# Designing a minibinder against a TIGR02301 family protein

A tryptophan sits among leucines and charged side chains on the helical surface of our target, a TIGR02301 family protein from a Hyphomicrobiales bacterium. Against it we have a 73-residue minibinder. Every structure and binding change here is computed by a model that judges predicted interfaces; none is measured.

Target sequence: MKVRSLWLASLLLGAALSLPATVSSAQLVEKSYGDRLLRLAEILGAIHHLRDICGANEGQLWREKMLEMLEAEAPPGQFRARLIAAFNNGFRGYRRTYSSCTASAKTAENRFLTEGSELATGLTDTLAASLAEAEDEGGSSAQ

Starting binder: QEDDKKNPKSREEVKELAEEAAEKAKTPEGRKEFLKKAKKMPREMKLGIFLPLLLKNIGDEKAYELGKEILAQ

Modelled complex:
Amino acid sequence: MKVRSLWLASLLLGAALSLPATVSSAQLVEKSYGDRLLRLAEILGAIHHLRDICGANEGQLWREKMLEMLEAEAPPGQFRARLIAAFNNGFRGYRRTYSSCTASAKTAENRFLTEGSELATGLTDTLAASLAEAEDEGGSSAQ
Amino acid sequence: QEDDKKNPKSREEVKELAEEAAEKAKTPEGRKEFLKKAKKMPREMKLGIFLPLLLKNIGDEKAYELGKEILAQ
Repeated sequence: MKVRSLWLASLLLGAALSLPATVSSAQLVEKSYGDRLLRLAEILGAIHHLRDICGANEGQLWREKMLEMLEAEAPPGQFRARLIAAFNNGFRGYRRTYSSCTASAKTAENRFLTEGSELATGLTDTLAASLAEAEDEGGSSAQ
Repeated sequence: QEDDKKNPKSREEVKELAEEAAEKAKTPEGRKEFLKKAKKMPREMKLGIFLPLLLKNIGDEKAYELGKEILAQ
């Protein structure tokens, strides 16, 4: 009479290895560069305003610098729009806070120049490191 | 031998190039000399030189103009 003990086939197959949690590292590096670039664009806009109110007589120099940075970075369309918006936010946002060439406006200009220079150096460091890694990978895999 | 040419581009090296660019920009001969040197550089290095020049010489457009020409090559 019936033996039905053959049903102990364990179906515990973990087929859900399609979730690579590894994506975060690459995106973290890209966001860090992109976030620094957005801040640099904002700083260029703030400097454009602050130098204008303090009589630097530079015309559209800082807008031109922003456009040259966009050409150099060649960002995709949506990110390009974000960079332009960041510049305009820097220009308009600091107009409300700094409407005349006060001591505090000059202090803010110097702080933005310092922060912008540090950001530019950090972006350069990232680009240099990326170039060095590419050269290493292109080199020999001698054993 | 060949490995010496593979040395990684240090952050110091790119920063030194940006400082050299700003100095060479002061004269037409220096500008032309640096442009010749930069023509062979990878795009990432040209960009790394350009970005500091945006802010390095506020009120002195010569360095910024050289940075633009470096990128245009």

That tryptophan is target W62. Binder helix 3 lies across the site, with L47, F50, L51, L54 and L55 touching the target, followed by I58 in a loop. Binder helices 1 and 4 add flanking contacts.

All mutations are in the binder. Each candidate is built from, and compared with, the best design so far, called the incumbent.

## L to K at position 51, L to V at position 54

Problem: What happens when one helix 3 leucine becomes charged and another shrinks?

Solution: Predicted affinity falls sharply, and no reliable pose emerges. Binder L51 packed against target M69 and L123, while L54 touched target K65 and M69. Burying a lysine is probably costly, though the shorter valine may contribute.

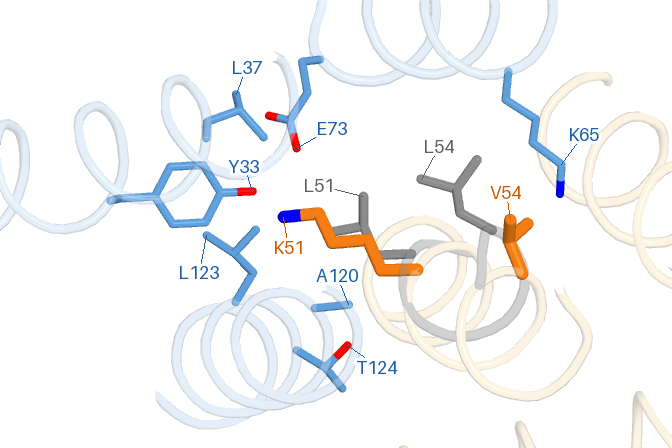
L to K at position 51 and L to V at position 54 near target K65 and L123, with old side chains gray, new ones orange and target residues blue. Throughout, dashed lines are the polar contacts of just the one model drawn; a bond that most other predictions lack is treated as absent in the text.

## R to M at position 43, L to I at position 71

Problem: How do an uncharged residue in helix 3 and a leucine isomer in helix 4 fare?

Solution: The candidate ranks far worse, with its placement uncertain. Binder R43 hydrogen-bonded to the backbone of target A72, which L71 only grazed. Methionine cannot replace that side-chain bond, but the pairing leaves the cause open.

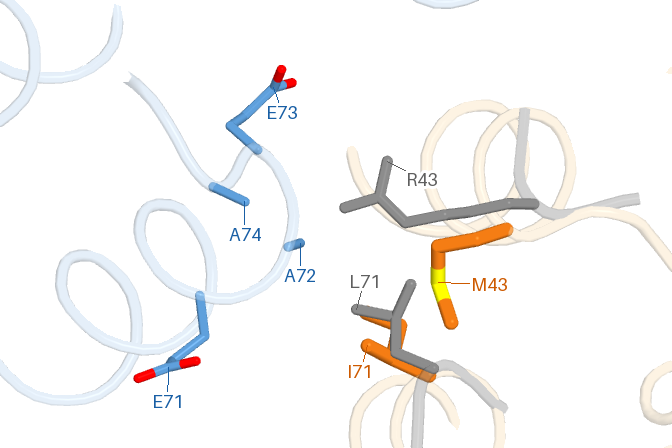
R to M at position 43 and L to I at position 71, near target A72 and E73.

## K to L at position 15, E to V at position 44

Problem: What follows from making two charged positions hydrophobic?

Solution: The predicted effect is strongly negative, and the model cannot confidently dock the binder. Binder K15 rested on target T121, and E44 brushed target L127 and L131. These modest contacts do not explain the drop.

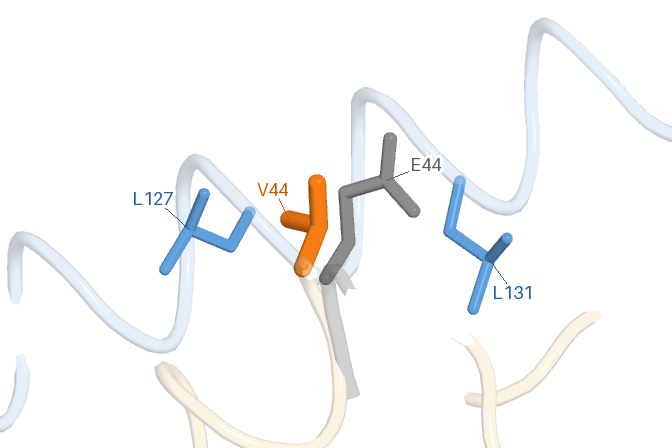
E to V at position 44, near target L127 and L131.

## L to Q at position 54, I to D at position 58

Problem: What if the end of helix 3 and the following loop turn polar?

Solution: This is predicted to be highly deleterious, leaving no dependable pose. Binder L54 lay against target K65 and M69, and I58 against target R51, W62 and L113. Aspartate could in principle pair with that arginine, but hydrophobic cover seems to matter more.

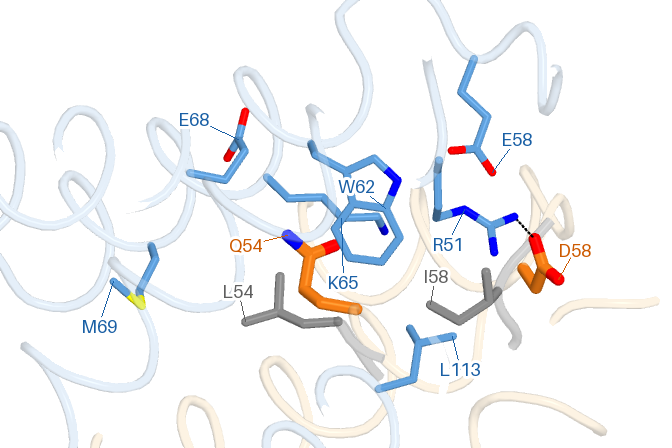
L to Q at position 54 and I to D at position 58, near target R51, W62 and K65.

## E to K at position 44, F to L at position 50

Problem: How does helix 3 take a charge reversal and the loss of a ring?

Solution: The candidate comes out far behind in the prediction, without a settled pose. Binder F50 packed on target E68 and A72, whereas E44 hardly reached the target. Leucine may cover that patch less well, though the charge reversal could also matter.

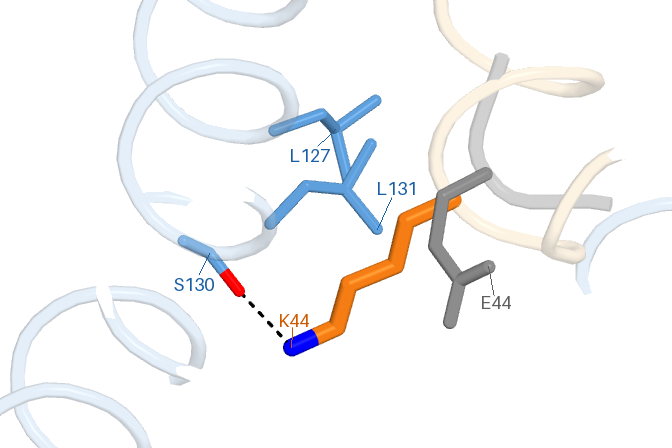
E to K at position 44, near target L127, S130 and L131.

## E to V at position 44, G to Y at position 48

Problem: What do a valine and a large ring do in helix 3?

Solution: Predicted affinity falls steeply, and the pose becomes unreliable. The backbone of binder G48 hydrogen-bonded to target T124, a close approach that tyrosine plausibly obstructs. Valine at the marginal position 44 also appeared in an earlier losing pair, so blame is uncertain.

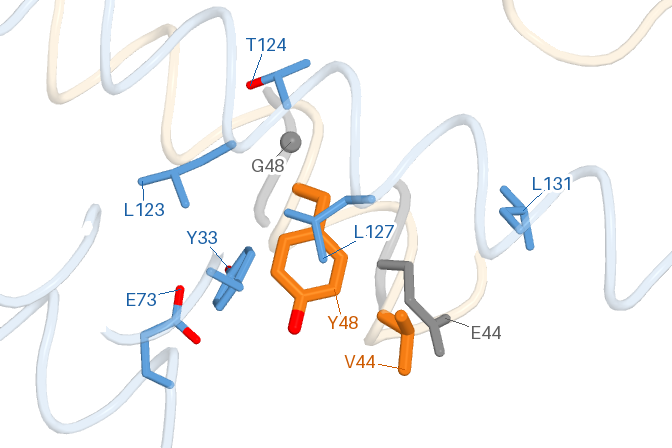
G to Y at position 48 and E to V at position 44, near target T124 and L127.

## V to M at position 14, L to K at position 55

Problem: What comes of a longer side chain in helix 1 and a charge in helix 3?

Solution: The pair ranks much worse and yields no trustworthy complex. Binder V14 touched target T124 and A128, and L55 touched target W62 and G116. Lysine probably suits that nonpolar hollow poorly, although the methionine is not tested alone.

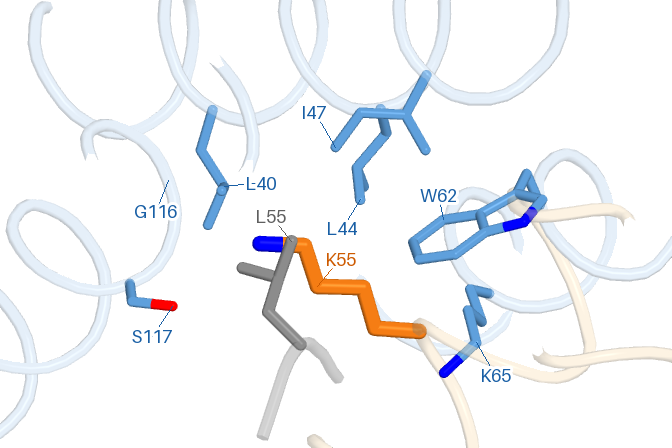
L to K at position 55, near target L40, L44 and W62.

## R to H at position 43, E to V at position 44

Problem: What if two neighboring charged residues change together?

Solution: The predicted effect is heavily negative, with no clear docking. Histidine may not reach the backbone of target A72 as binder R43 did. Yet valine again replaces the lightly engaged E44, so the two effects cannot be separated.

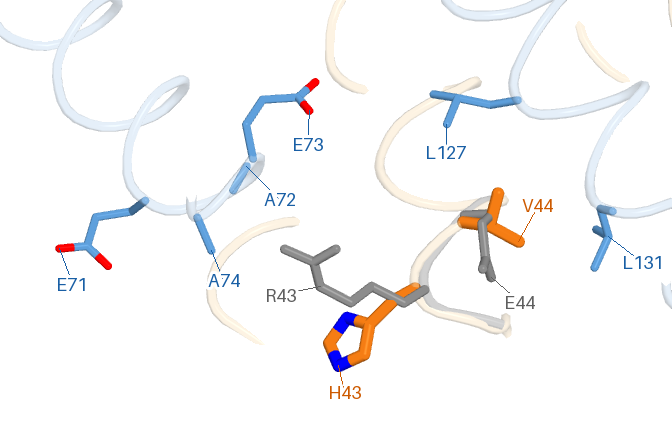
R to H at position 43 and E to V at position 44, near target A72 and L131.

## K to R at position 5, L to F at position 55

Problem: How do a like-charge swap in the opening loop and a new helix 3 ring compare?

Solution: Predicted affinity rises greatly, and this candidate becomes the incumbent. Binder F55 keeps leucine's contacts with target W62 and G116 and also reaches target L40, L44, S117 and A120, although binder L54 leaves target M69. Position 5 makes no lasting contact before or after, so a better-filled hydrophobic pocket is the likely explanation.

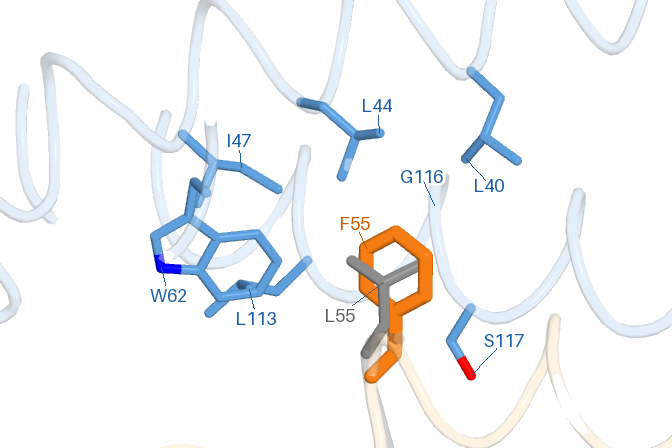
L to F at position 55, among target L40, L44, W62 and G116.

## E to R at position 44, F to Y at position 50

Problem: What do two new hydrogen-bond donors do in helix 3?

Solution: The candidate ranks far below the incumbent. Binder R44 bonds to target S130 instead of packing on L131, and Y50 bonds to target E68 instead of packing on it. Meanwhile, binder L51 loses target M69 and F55 loses target A120. The new bonds apparently cannot repay the lost packing.

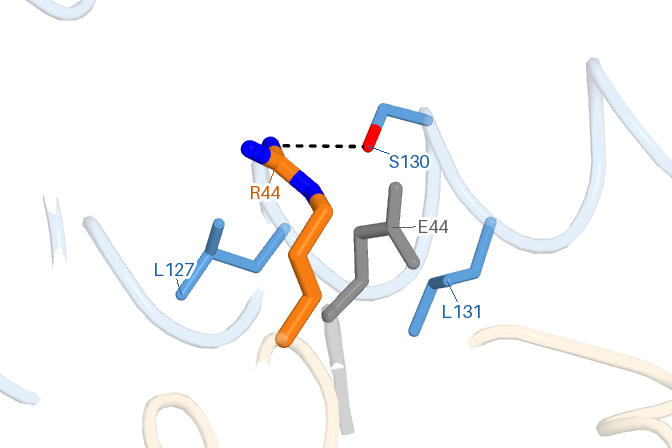
E to R at position 44, near target S130 and L131.

## F to Y at position 50, G to M at position 59

Problem: How does that tyrosine fare alongside a bulkier loop residue?

Solution: The mutations are predicted to be very deleterious, and the pose is unresolved. Binder F50 lay on target E68, while G59 skimmed target R51 and E58. Tyrosine is again suspect, but replacing glycine may also strain the loop.

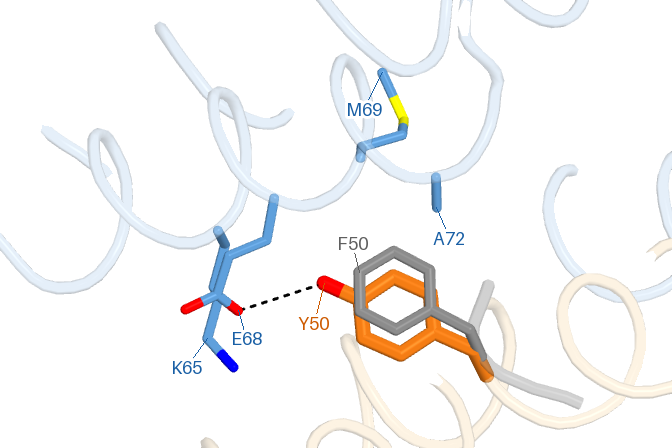
F to Y at position 50, near target K65, E68 and M69.

## R to Q at position 11, F to A at position 50, F to I at position 55

Problem: What happens when a helix 1 arginine and both helix 3 rings are replaced?

Solution: Predicted affinity drops a long way, with no credible pose. Binder R11 touched target A128, F50 covered target E68, and F55 filled the pocket beside target W62. Alanine and isoleucine probably leave gaps, though no mutation is isolated.

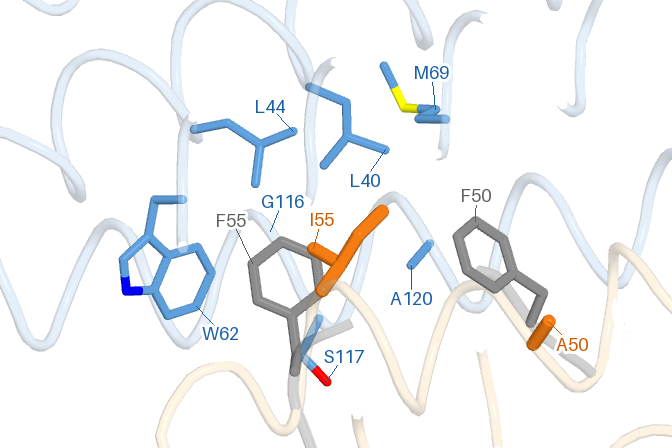
F to I at position 55 and F to A at position 50, near target L40, W62 and M69.

## L to I at position 54, I to S at position 58

Problem: What do earlier side-chain branching in helix 3 and a small polar loop residue bring?

Solution: This pair comes out well behind in the prediction and lacks a firm pose. Binder L54 contacted target K65, and I58 packed on target W62 and L113. Serine, like aspartate, would likely leave that patch uncovered; isoleucine may also fit position 54 poorly.

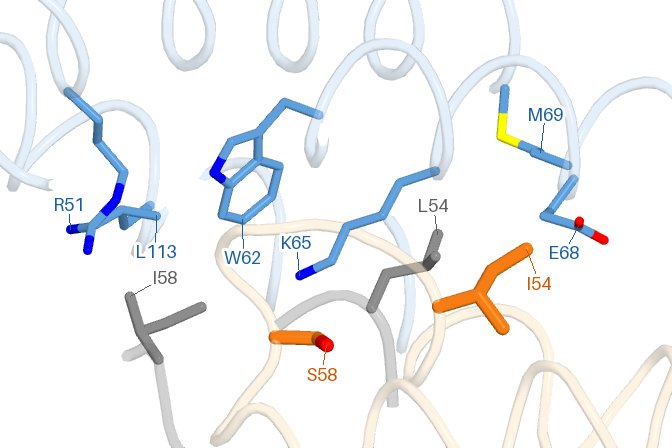
L to I at position 54 and I to S at position 58, near target W62, K65 and L113.

## E to Q at position 44, P to L at position 52, Y to Q at position 64

Problem: How does the binder respond to exchanging an acid, a helix proline and a helix 4 ring?

Solution: The trio is predicted to be beneficial and becomes the incumbent. The pose shifts, moving binder position 44 from target L131 to Y33 and T124. Binder L52 packs on target S117 and A120, where proline made only glancing contact. Binder Q64 keeps target L61, gives up E68, and meets K65 through a backbone hydrogen bond.

Elsewhere, binder K6 gains a salt bridge to target E30, and R11 reaches target T121 but nears the like-charged R36. Binder V14, P42 and L47 lose target T124, L131 and L127, respectively. Removing proline may let the helix settle differently, but credit cannot be assigned.

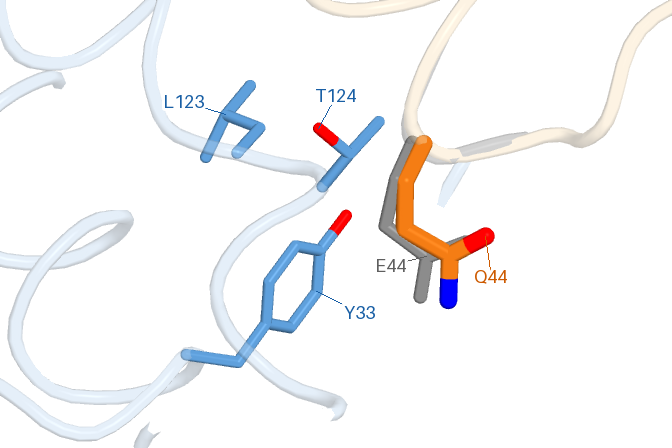
E to Q at position 44, near target Y33, L123 and T124.

## R to K at position 5, Q to E at position 44

Problem: What happens when two earlier mutations are reversed?

Solution: The reversal is predicted to be neutral, so the incumbent stays. Binder position 5 still has no stable partner, and E44 packs on target Y33 and T124 as glutamine did. This suggests that the earlier gains came from F55 and from position 52, position 64 or both.

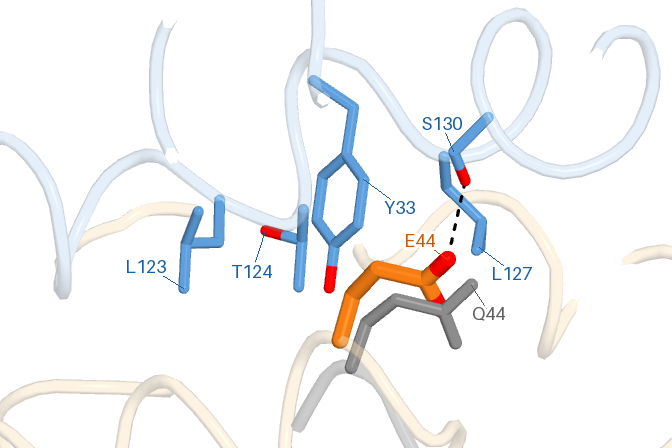
Q to E at position 44, near target Y33 and T124.

## K to R at position 6, L to E at position 52

Problem: How do another loop arginine and an acid in helix 3 fare?

Solution: The candidate ranks about level and is not kept. Binder R6 loses the bridge to target E30, while E52 trades packing on target S117 and A120 for a hydrogen bond to S117 and contact with T121. Binder K68 gains a bridge to target E68, but Q64 loses target L61 and K65. The changes may offset one another.

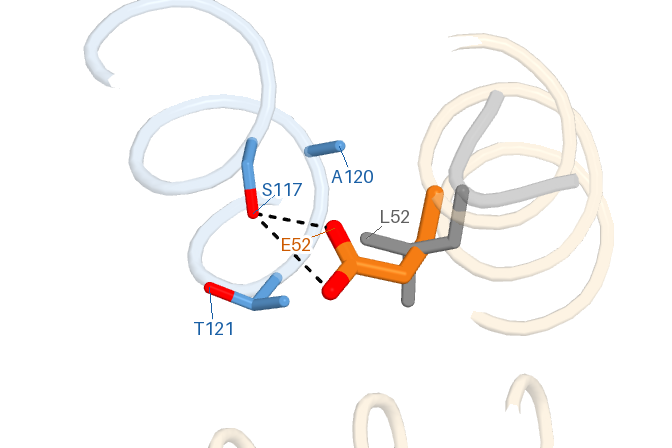
L to E at position 52, near target S117, A120 and T121.

## D to F at position 4, K to L at position 6, R to G at position 43

Problem: What follows from removing three charges?

Solution: Predicted affinity hardly moves, and the incumbent remains. Binder K6 and R43 had salt bridges to target E30 and E73, and both disappear. Previously unengaged position 4 now touches target A128, and binder M45 reaches target T124. The bridges look dispensable or compensated, so losing R43 need not explain the earlier drops.

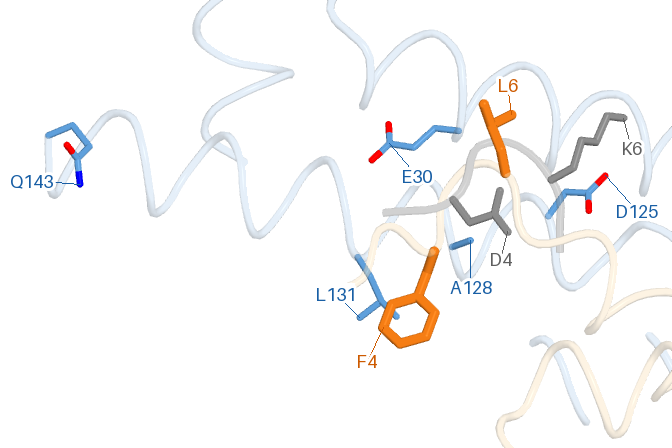
D to F at position 4 and K to L at position 6, near target E30 and A128.

## D to A at position 4, R to I at position 5, R to Q at position 11

Problem: What if the opening loop and helix 1 both lose charges?

Solution: The predicted effect is negligible, leaving the incumbent in place. Binder A4 and I5 merely graze the target. Binder Q11 still packs on target T121 and G122, exchanges a salt bridge to D125 for a hydrogen bond, and avoids the like charge of R36. That trade may be even, although binder K6 also loses its bridge.

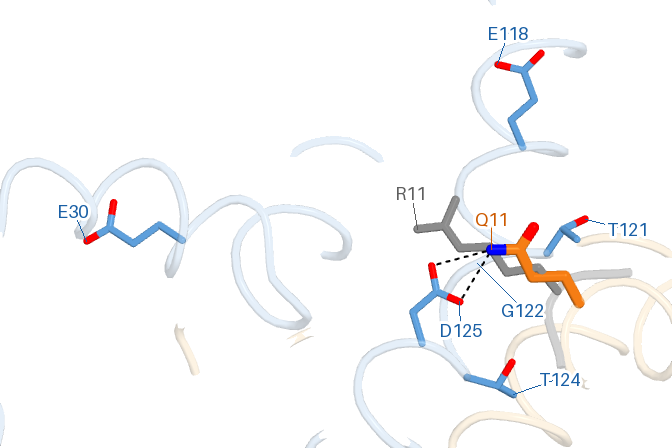
R to Q at position 11, near target T121, G122 and D125.

## E to Q at position 2, L to I at position 52

Problem: How do an amide near the terminus and a reshaped helix 3 side chain compare?

Solution: The ranking is essentially unchanged, and neither mutation is carried forward. Binder position 2 stays unengaged. Binder I52 keeps target A120 and swaps S117 for T121, while binder K56 picks up target S117. Position 52 appears to accept varied shapes.

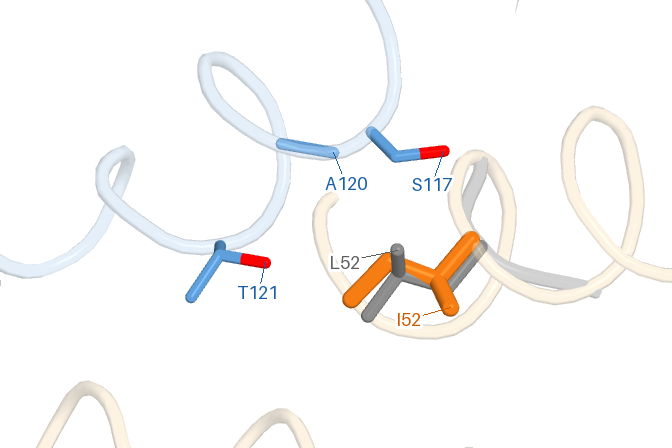
L to I at position 52, near target S117, A120 and T121.

## The resulting design

The best design keeps K to R at position 5, E to Q at position 44, P to L at position 52, L to F at position 55 and Y to Q at position 64. It ranks far better than the start, with a confidently predicted interface.

Final binder: QEDDRKNPKSREEVKELAEEAAEKAKTPEGRKEFLKKAKKMPRQMKLGIFLLLLFKNIGDEKAQELGKEILAQ

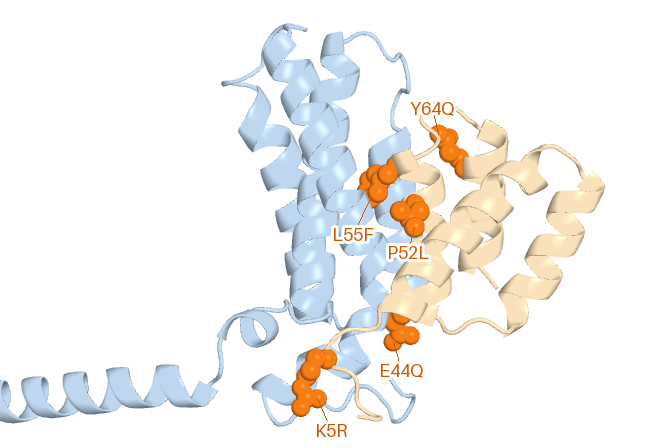
The whole final complex, with the target pale blue, the binder pale orange and the side chains that differ from the start as orange spheres.

## What the target wants

Above all, the predictions favor phenylalanine at binder position 55, filling the pocket of target L40, L44, I47, W62, L113 and G116. Around it, they favor hydrophobic side chains: L51 against target L40 and A120, L54 against target W62 and K65, I58 against target W62 and L113, and F50 against target K65 and E68. Because mutations came in groups, these individual preferences are inferences.

The edges look more permissive. In the final pose, binder position 52 accepts leucine, isoleucine or glutamate, and position 44 accepts glutamine or glutamate. Salt bridges from binder positions 6, 11 and 43 can be traded away at little predicted cost.

The predictions argue against charged or small polar residues in the hydrophobic core, bulk at binder G48, replacing either helix 3 phenylalanine, and giving up close packing to gain hydrogen bonds.